# Fitting a nanobody to ribosomal protein bL21

The surface we are looking at is a stretch of beta strands edged by loops, where hydrophobic side chains lie next to charged ones. It belongs to our target, large ribosomal subunit protein bL21 from Holospora, and the binder covering it is a nanobody. All the structures and binding outcomes here come from computation, and none has been measured.

Target sequence: MYTVLKTGGKQYRVEQGRFLDVERLPCSVGDVLNLDGWSIQLEGAVLPAKILAVSLGEIKSKKVLIFKKKRRHNYRRKRGHRQVLTRVRIESIEI

Starting nanobody: QVQLQESGGGLVQAGGSLRLSCAASGSVSGPSYMTWYRQAPGKQREWVATMDINGRTNYASSVEGRFTLSRDNAKNTVYLQMNSLKPEDTAVYYCNLPSRLADYWGQGTQVTVSS

Structure prediction before any mutation:
């Protein structure tokens, strides 16, 4: 049996006590999050799961220099980009 | 390196009250957020309550309305006021500071609620 968390259009395999970095969520540090997912049973059955997590705040991925060229008016622009993620700790999984 | 110390546990009759403390020391930016867990014999550790960096509090449904978090930033201490205690609240209570790099736990303090 294993559990899959679904959030931000992505899926994550999770266990109680795991730390994860997920797509940004609208939350503050220490917020309790009730997230959706599924438990995949040994016999192949799929059951809905309620996943309780605690937000540990936002983190930024490595800064990635994104070089964008736009053909409008023959100019180009250089930008730094970082993806913002929310770090969570999985507290409980209820089926 | 962070050290956490719980205190305030004990034996109390059902309906009674206790106040737990979690004091943080060492290399902390402060105990501005802190989580309480508890573990009864033979059970998995369960989440009880969390205070975030802005002082916003969240509680497990089993304790909401009965337990209240507060903090004293000058002392780097978070308090858990436990009112209307029930025998099912009997457990070792742990404070926890889950940081991005490390997971700090106290030694725990025993709370026993008799009927």
């Amino acid at each position: 049996m294993y559990t899959v968390l679904k959030t931000g259009g992505k899926q994550y395999r999770v266990e109680q006590g795991r730390f994860l970095d997920v797509e940004r969520l609208p939350c503050s540090v220490g917020d309790v999050l009730n997230l959706d997912g599924w438990s995949i049973q040994l016999e192949g059955a799929v059951l809905p799961a309620k996943i309780l997590a605690v937000s540990l705040g936002e983190i930024k991925s490595k800064k990635v220099l994104i070089f964008k060229k736009k053909r409008r008016h023959n100019y180009r622009r250089k930008r730094g980009h970082r993806q913002v993620l929310t770090r969570v700790r999985i507290e409980s999984i209820e089926i | 390196q962070v050290q956490l110390q719980e205190s305030g546990g004990g034996l109390v009759q059902a309906g009674g009250s206790l106040r737990l403390s979690c004091a943080a020391s060492g290399s902390v930016s402060g105990p501005s957020y802190m989580t309480w867990y508890r573990q009864a014999p033979g059970k998995q550790r369960e989440w009880v309550a969390t205070m975030d960096i802005n002082g916003r509090t969240n509680y497990a449904s089993s304790v909401e309305g009965r337990f209240t978090l507060s903090r004293d930033n000058a002392k780097n201490t978070v308090y858990l006021q436990m009112n209307s205690l029930k025998p099912e609240d009997t457990a070792v209570y742990y404070c926890n500071l889950p940081s991005r790099l490390a997971d700090y736990w106290g030694q725990g303090t025993q709370v026993t609620v008799s009927s």

Numbering runs sequentially along each chain, without an antibody scheme. Each step mutates the template, meaning the best design so far.

## Step 1: R100V/D103F

We begin in the binder's CDR3 loop. The backbone of R100 hydrogen-bonds to target R87, while D103 lies against target F19 and forms a salt bridge with target R89. Making both hydrophobic is predicted to diminish binding. No reliable pose emerges, so the loss of the salt bridge is only a suspect.

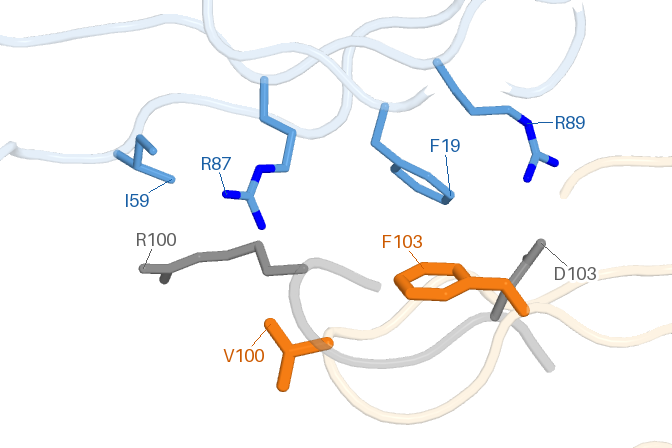
R100V/D103F overlaid on the template's pose near target F19, R87 and R89, with old side chains gray, new ones orange and target residues blue. Dashes in these pictures mark polar contacts in a single prediction; the text counts only contacts that most of the models share.

## Step 2: D52H

In CDR2, D52 sits near a like charge, target D31. With histidine in its place, predicted affinity decreases. The variant cannot be placed with confidence, and removing the negative charge is apparently not enough to help.

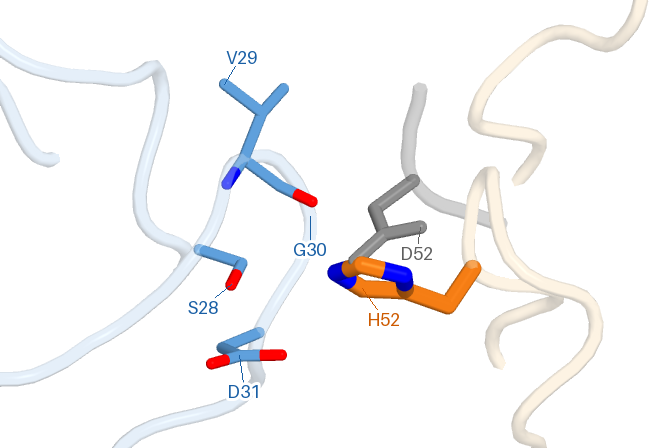
D52H beside target V29, G30 and D31.

## Step 3: D103S

Now D103, the partner of target F19 and R89, changes alone to serine. This is predicted to diminish binding. The pose is uncertain, but a short, neutral serine cannot form a salt bridge, which suggests that the aspartate's charge matters.

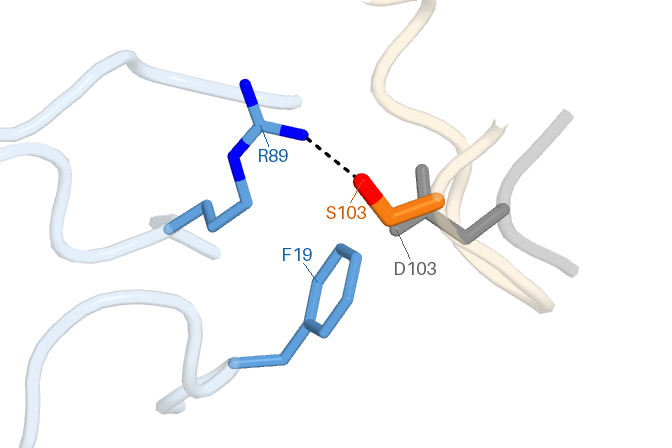
D103S with target F19 and R89.

## Step 4: D52Y/R56K

Here tyrosine replaces D52, near target D31, and lysine replaces R56, a CDR2 residue with no consistent target contact. Predicted affinity decreases. Lacking a dependable structure, we cannot separate the two effects from this step.

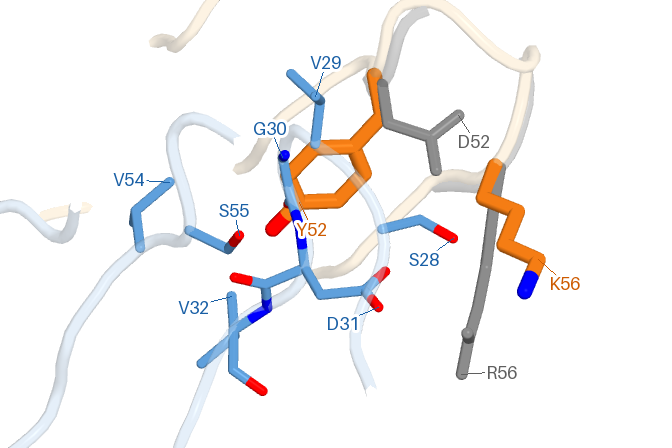
D52Y/R56K overlaid on the template's pose near target D31, V32 and V54.

## Step 5: D52Y

Next comes the same tyrosine by itself, again removing the charge beside target D31. It too is predicted to diminish binding, so the tyrosine is unfavorable even without R56K. There are no trustworthy contacts to tell us why.

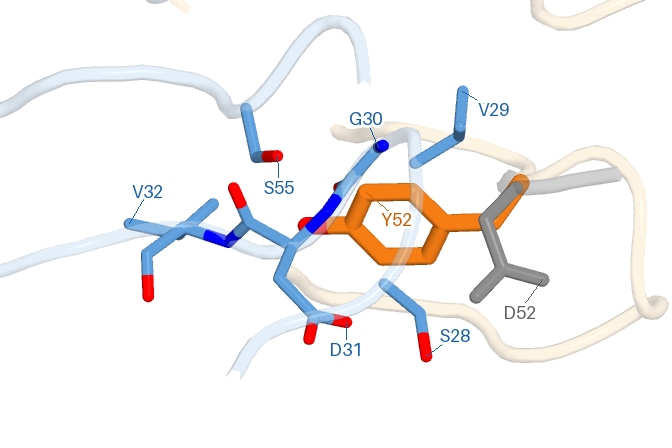
D52Y overlaid on the template's pose near target G30, D31 and V32.

## Step 6: D52L/R100L

Leucines replace both D52, the neighbor of target D31, and R100, whose backbone bonds to target R87. For this pair, predicted affinity decreases. The complex is poorly defined, and either mutation could be responsible.

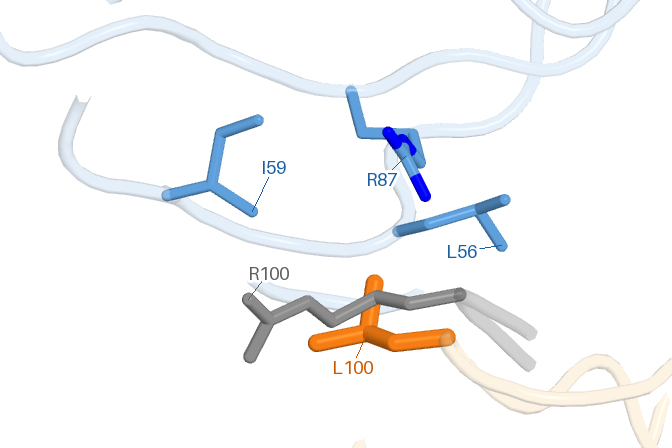
R100L overlaid on the template's pose near target L56, I59 and R87.

## Step 7: R100Y/D103F

Two aromatic rings enter CDR3, where R100 meets target R87 and D103 meets target F19 and R89. Together they are predicted to diminish binding, and no convincing pose results. Every variant lacking D103 has fared worse, consistent with a useful salt bridge.

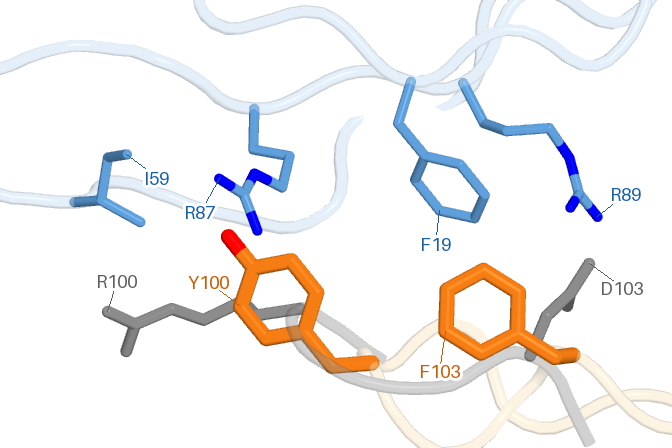
R100Y/D103F overlaid on the template's pose near target F19, R87 and R89.

## Step 8: P98V

Still working from the starting design, we turn to P98 in CDR3, which rests against target F19, L56 and R89. Valine here is predicted to boost binding greatly, and this variant becomes the template.

V98 keeps target F19 and R89, and the new contacts appear in CDR1. Binder P31 now meets target V29, while binder Y33 packs against target L56 and hydrogen-bonds to target E91. The like-charge encounter between binder D52 and target D31 also disappears. Proline restricts the backbone, so replacing it may let the whole nanobody settle differently while preserving a hydrophobic contact.

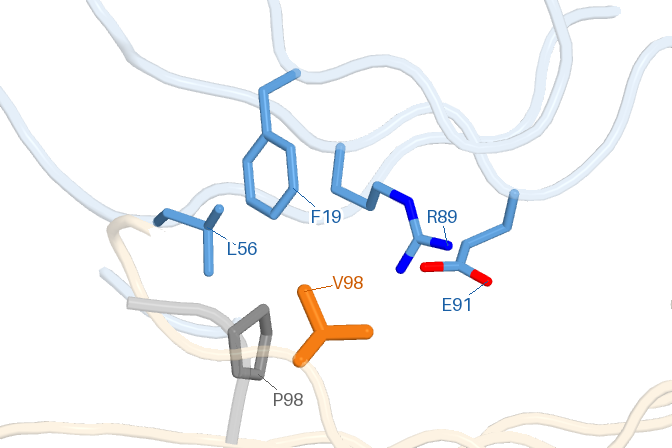
P98V among target F19, L56, R89 and E91.

## Step 9: Y33F/N96G

Binder Y33 now covers target V54, L56 and E91, bonding to the last, and N96 in CDR3 hydrogen-bonds to target R89. When they become phenylalanine and glycine, predicted affinity decreases sharply. The pose is unresolved. Each mutation removes a hydrogen-bonding group, a plausible cost, though we cannot apportion it.

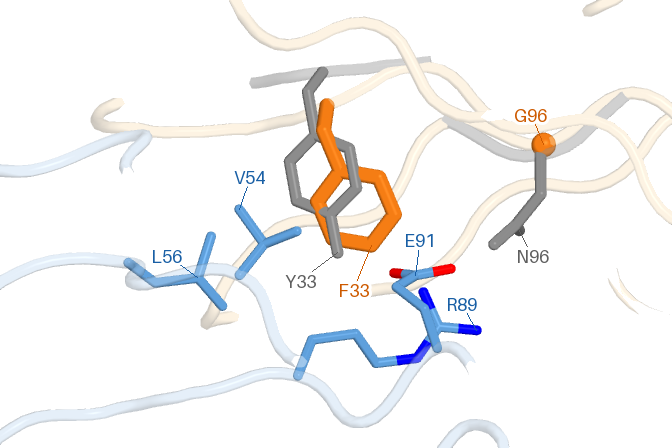
Y33F/N96G overlaid on the template's pose near target V54, L56, R89 and E91.

## Step 10: D52L/L101Y

In this template D52 only grazes target G30, and L101 in CDR3 brushes target F19 and R87. Changing them to leucine and tyrosine is predicted to boost binding, and both mutations are carried forward.

Binder L52 nestles against target V32 and V54, whereas Y101 just reaches target R87. Elsewhere, binder T35 gains packing against target E91, while binder I53 and N58 loosen from target V29 and V32, respectively. A leucine beside two valines is an appealing explanation, but it is not isolated. Notice that D52L also appears in the unfavorable step 6, with another partner and template, so context seems to matter.

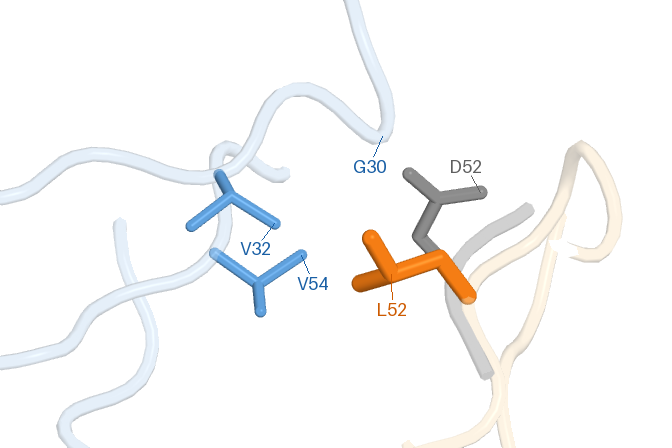
D52L beside target G30, V32 and V54.

## Step 11: A102G

A102 in CDR3 makes only glancing contact with target F19. Trimming it to glycine leaves predicted affinity essentially unchanged, and the template stays. Glycine skims the same residue, so the methyl group probably contributes little.

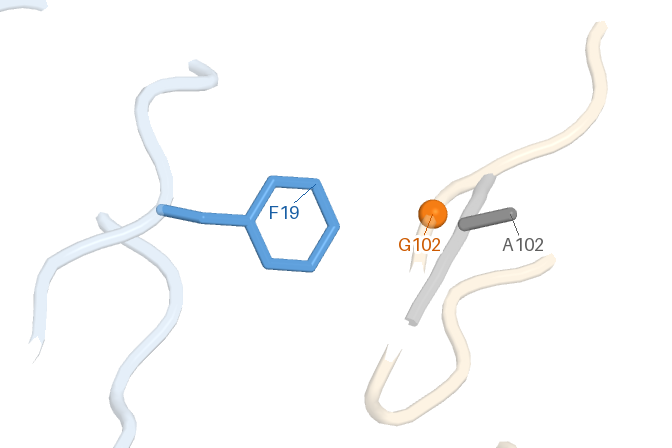
A102G next to target F19.

## Step 12: V98Q/R100V

Binder V98 leans on target F19 and R89, and R100 now hydrogen-bonds to the backbone of target L56 and E58. Substituting glutamine and valine is predicted to diminish binding severely. We have no reliable pose, but a polar amide may suit the F19 patch poorly, and valine's side chain offers no hydrogen bonds.

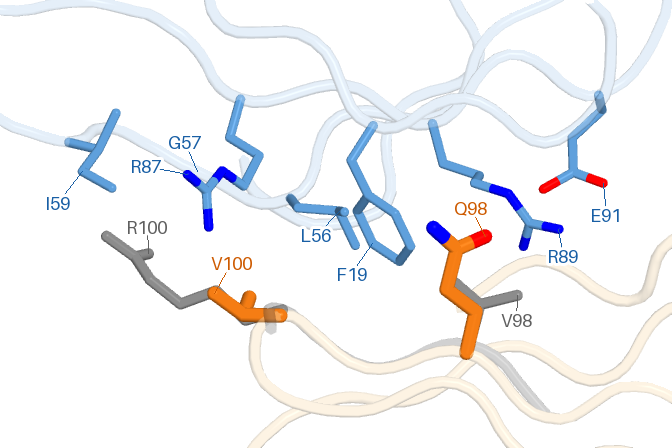
V98Q/R100V overlaid on the template's pose near target F19, L56 and R89.

## Step 13: V98I/R100Q

The same positions, one on target F19 and R89 and the other on the target backbone, now receive isoleucine and glutamine. Predicted affinity holds about level, so we keep the template.

I98 contacts target F19, L56 and R89. Q100 retains the bonds to the backbone of target L56 and E58, and its own backbone bonds to target R87. This suggests that a branched hydrophobe and a hydrogen-bond donor suffice here, even without arginine's charge.

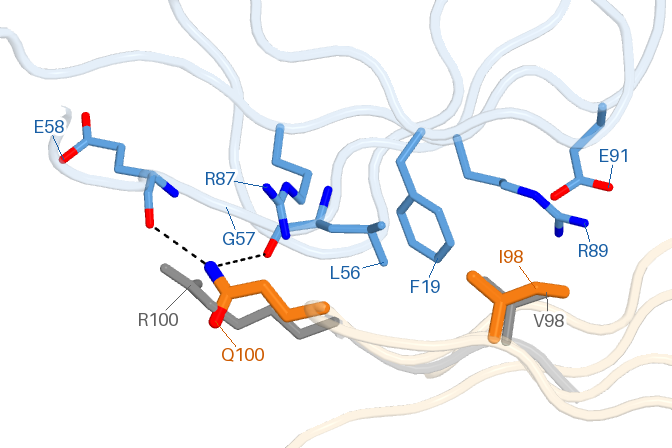
V98I/R100Q with target F19, L56, E58, R87 and R89.

## Step 14: P31R/Y33Q

In CDR1, P31 sits against target V29, and Y33 spans target V54, L56, R89 and E91. With arginine and glutamine in their places, predicted affinity decreases steeply. The geometry is uncertain; losing the broad aromatic ring is a likely cost, although the bulky arginine may also interfere.

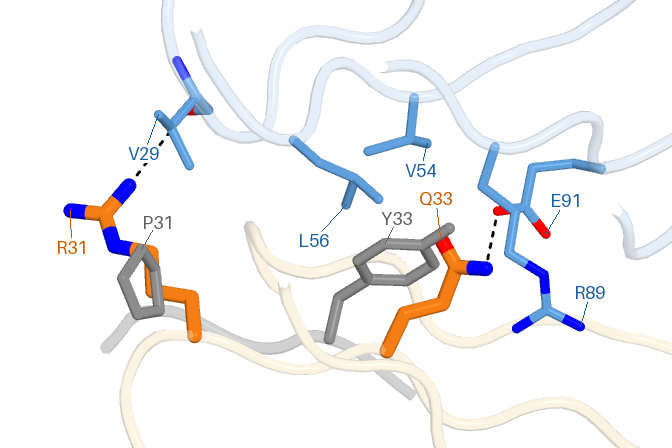
P31R/Y33Q near target V29, V54, L56, R89 and E91.

## Step 15: Y33L/T50V

This time Y33, with its packing and its bond to target E91, becomes leucine, and T50 in CDR2, which scarcely reaches that glutamate, becomes valine. The pair is predicted to diminish binding greatly and yields no dependable pose. All three replacements of Y33 accompany large losses, which implicates the tyrosine, though each comes with a second mutation.

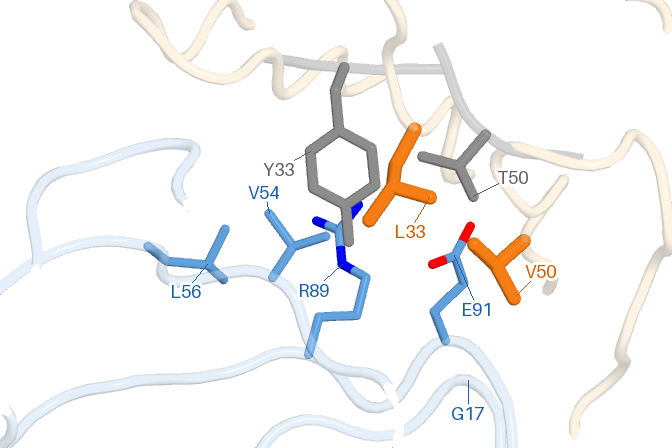
Y33L/T50V near target V54, L56, R89 and E91.

## Step 16: I53P/A102G

I53 in CDR2 lightly touches target V29 and G30, as A102 does target F19. With proline and glycine there, predicted binding is about the same, and neither mutation is kept. P53 packs against target G30, while G102 remains marginal. Closer contact apparently does not guarantee a gain.

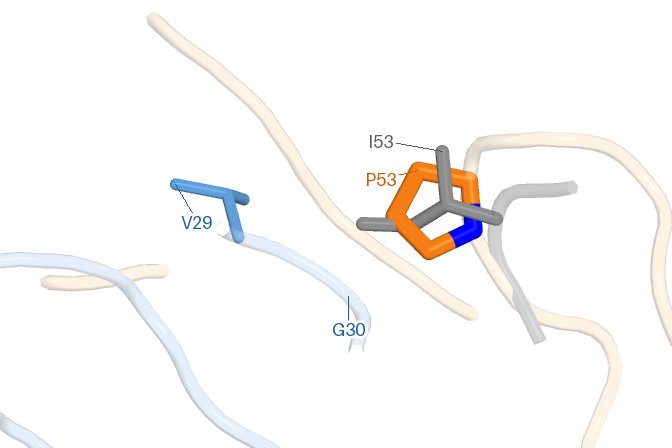
I53P beside target V29 and G30.

## Step 17: I53P/N58E

Proline again replaces I53, at the edge of target V29 and G30, and glutamate replaces N58, a CDR2 residue that grazes target V32. Predicted affinity increases, and the pair joins the template.

P53 again meets target G30, and binder E58 now packs against target V32, perhaps through its longer side chain. Comparison with step 16 points toward N58E, though it may need the proline alongside it.

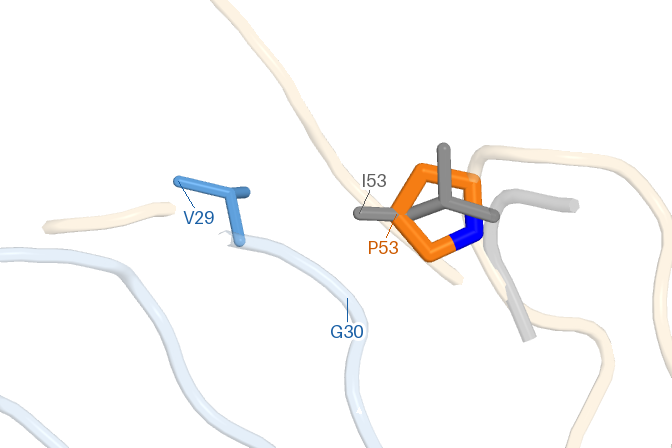
I53P with target V29 and G30.

## Step 18: T35L/A102V

T35 in CDR1 now hydrogen-bonds to target E91, and A102 still skims target F19. Enlarging them to leucine and valine is predicted to diminish binding strongly, so the template stands. No clear pose is available. Leucine would take a polar partner from the glutamate and might crowd it, but the valine could contribute too.

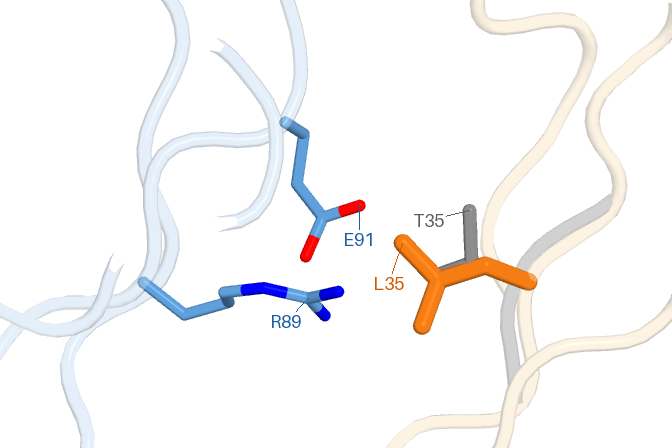
T35L overlaid on the template's pose near target R89 and E91.

## P98V/D52L/L101Y/I53P/N58E together

The best design overall is the template from step 17. Its modelled interface is confident, and its predicted binding is far better than at the start.

Final sequence: QVQLQESGGGLVQAGGSLRLSCAASGSVSGPSYMTWYRQAPGKQREWVATMLPNGRTEYASSVEGRFTLSRDNAKNTVYLQMNSLKPEDTAVYYCNLVSRYADYWGQGTQVTVSS

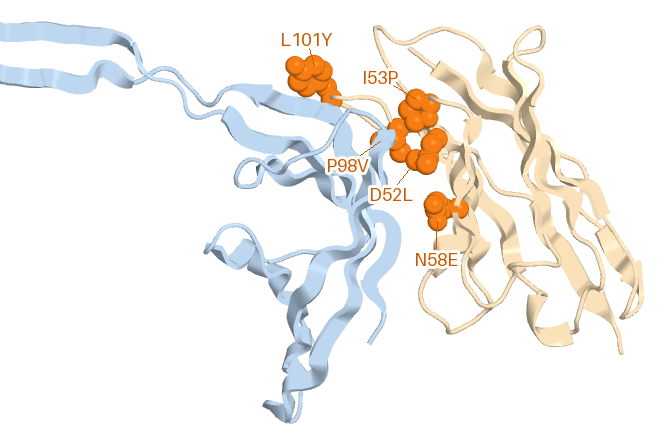
The whole final complex, with the target pale blue, the binder pale orange and side chains that differ from the start as orange spheres.

So what does this target want? The predictions favor polar partners for target R89 and E91. Binder N96 and the acidic D103 engage the arginine, while the hydroxyl-bearing Y33, T35 and framework Y37 engage the glutamate.

Around those bonds, they favor close packing: a branched hydrophobe at binder position 98 against target F19, the Y33 ring over target V54 and L56, and framework W47 on target L52. In the final CDR2, leucine 52, proline 53 and glutamate 58 together cover target G30, V32 and V54. Binder position 100 suits a long hydrogen-bond donor that reaches the target backbone, and its neighbor Y101 rests on target R87.

The predictions argue against proline at binder position 98 and against giving up D103. Less certainly, since those mutations come in pairs, they also warn against making position 98 polar, replacing Y33, or stripping the hydrogen-bonding groups from T35, N96 and R100.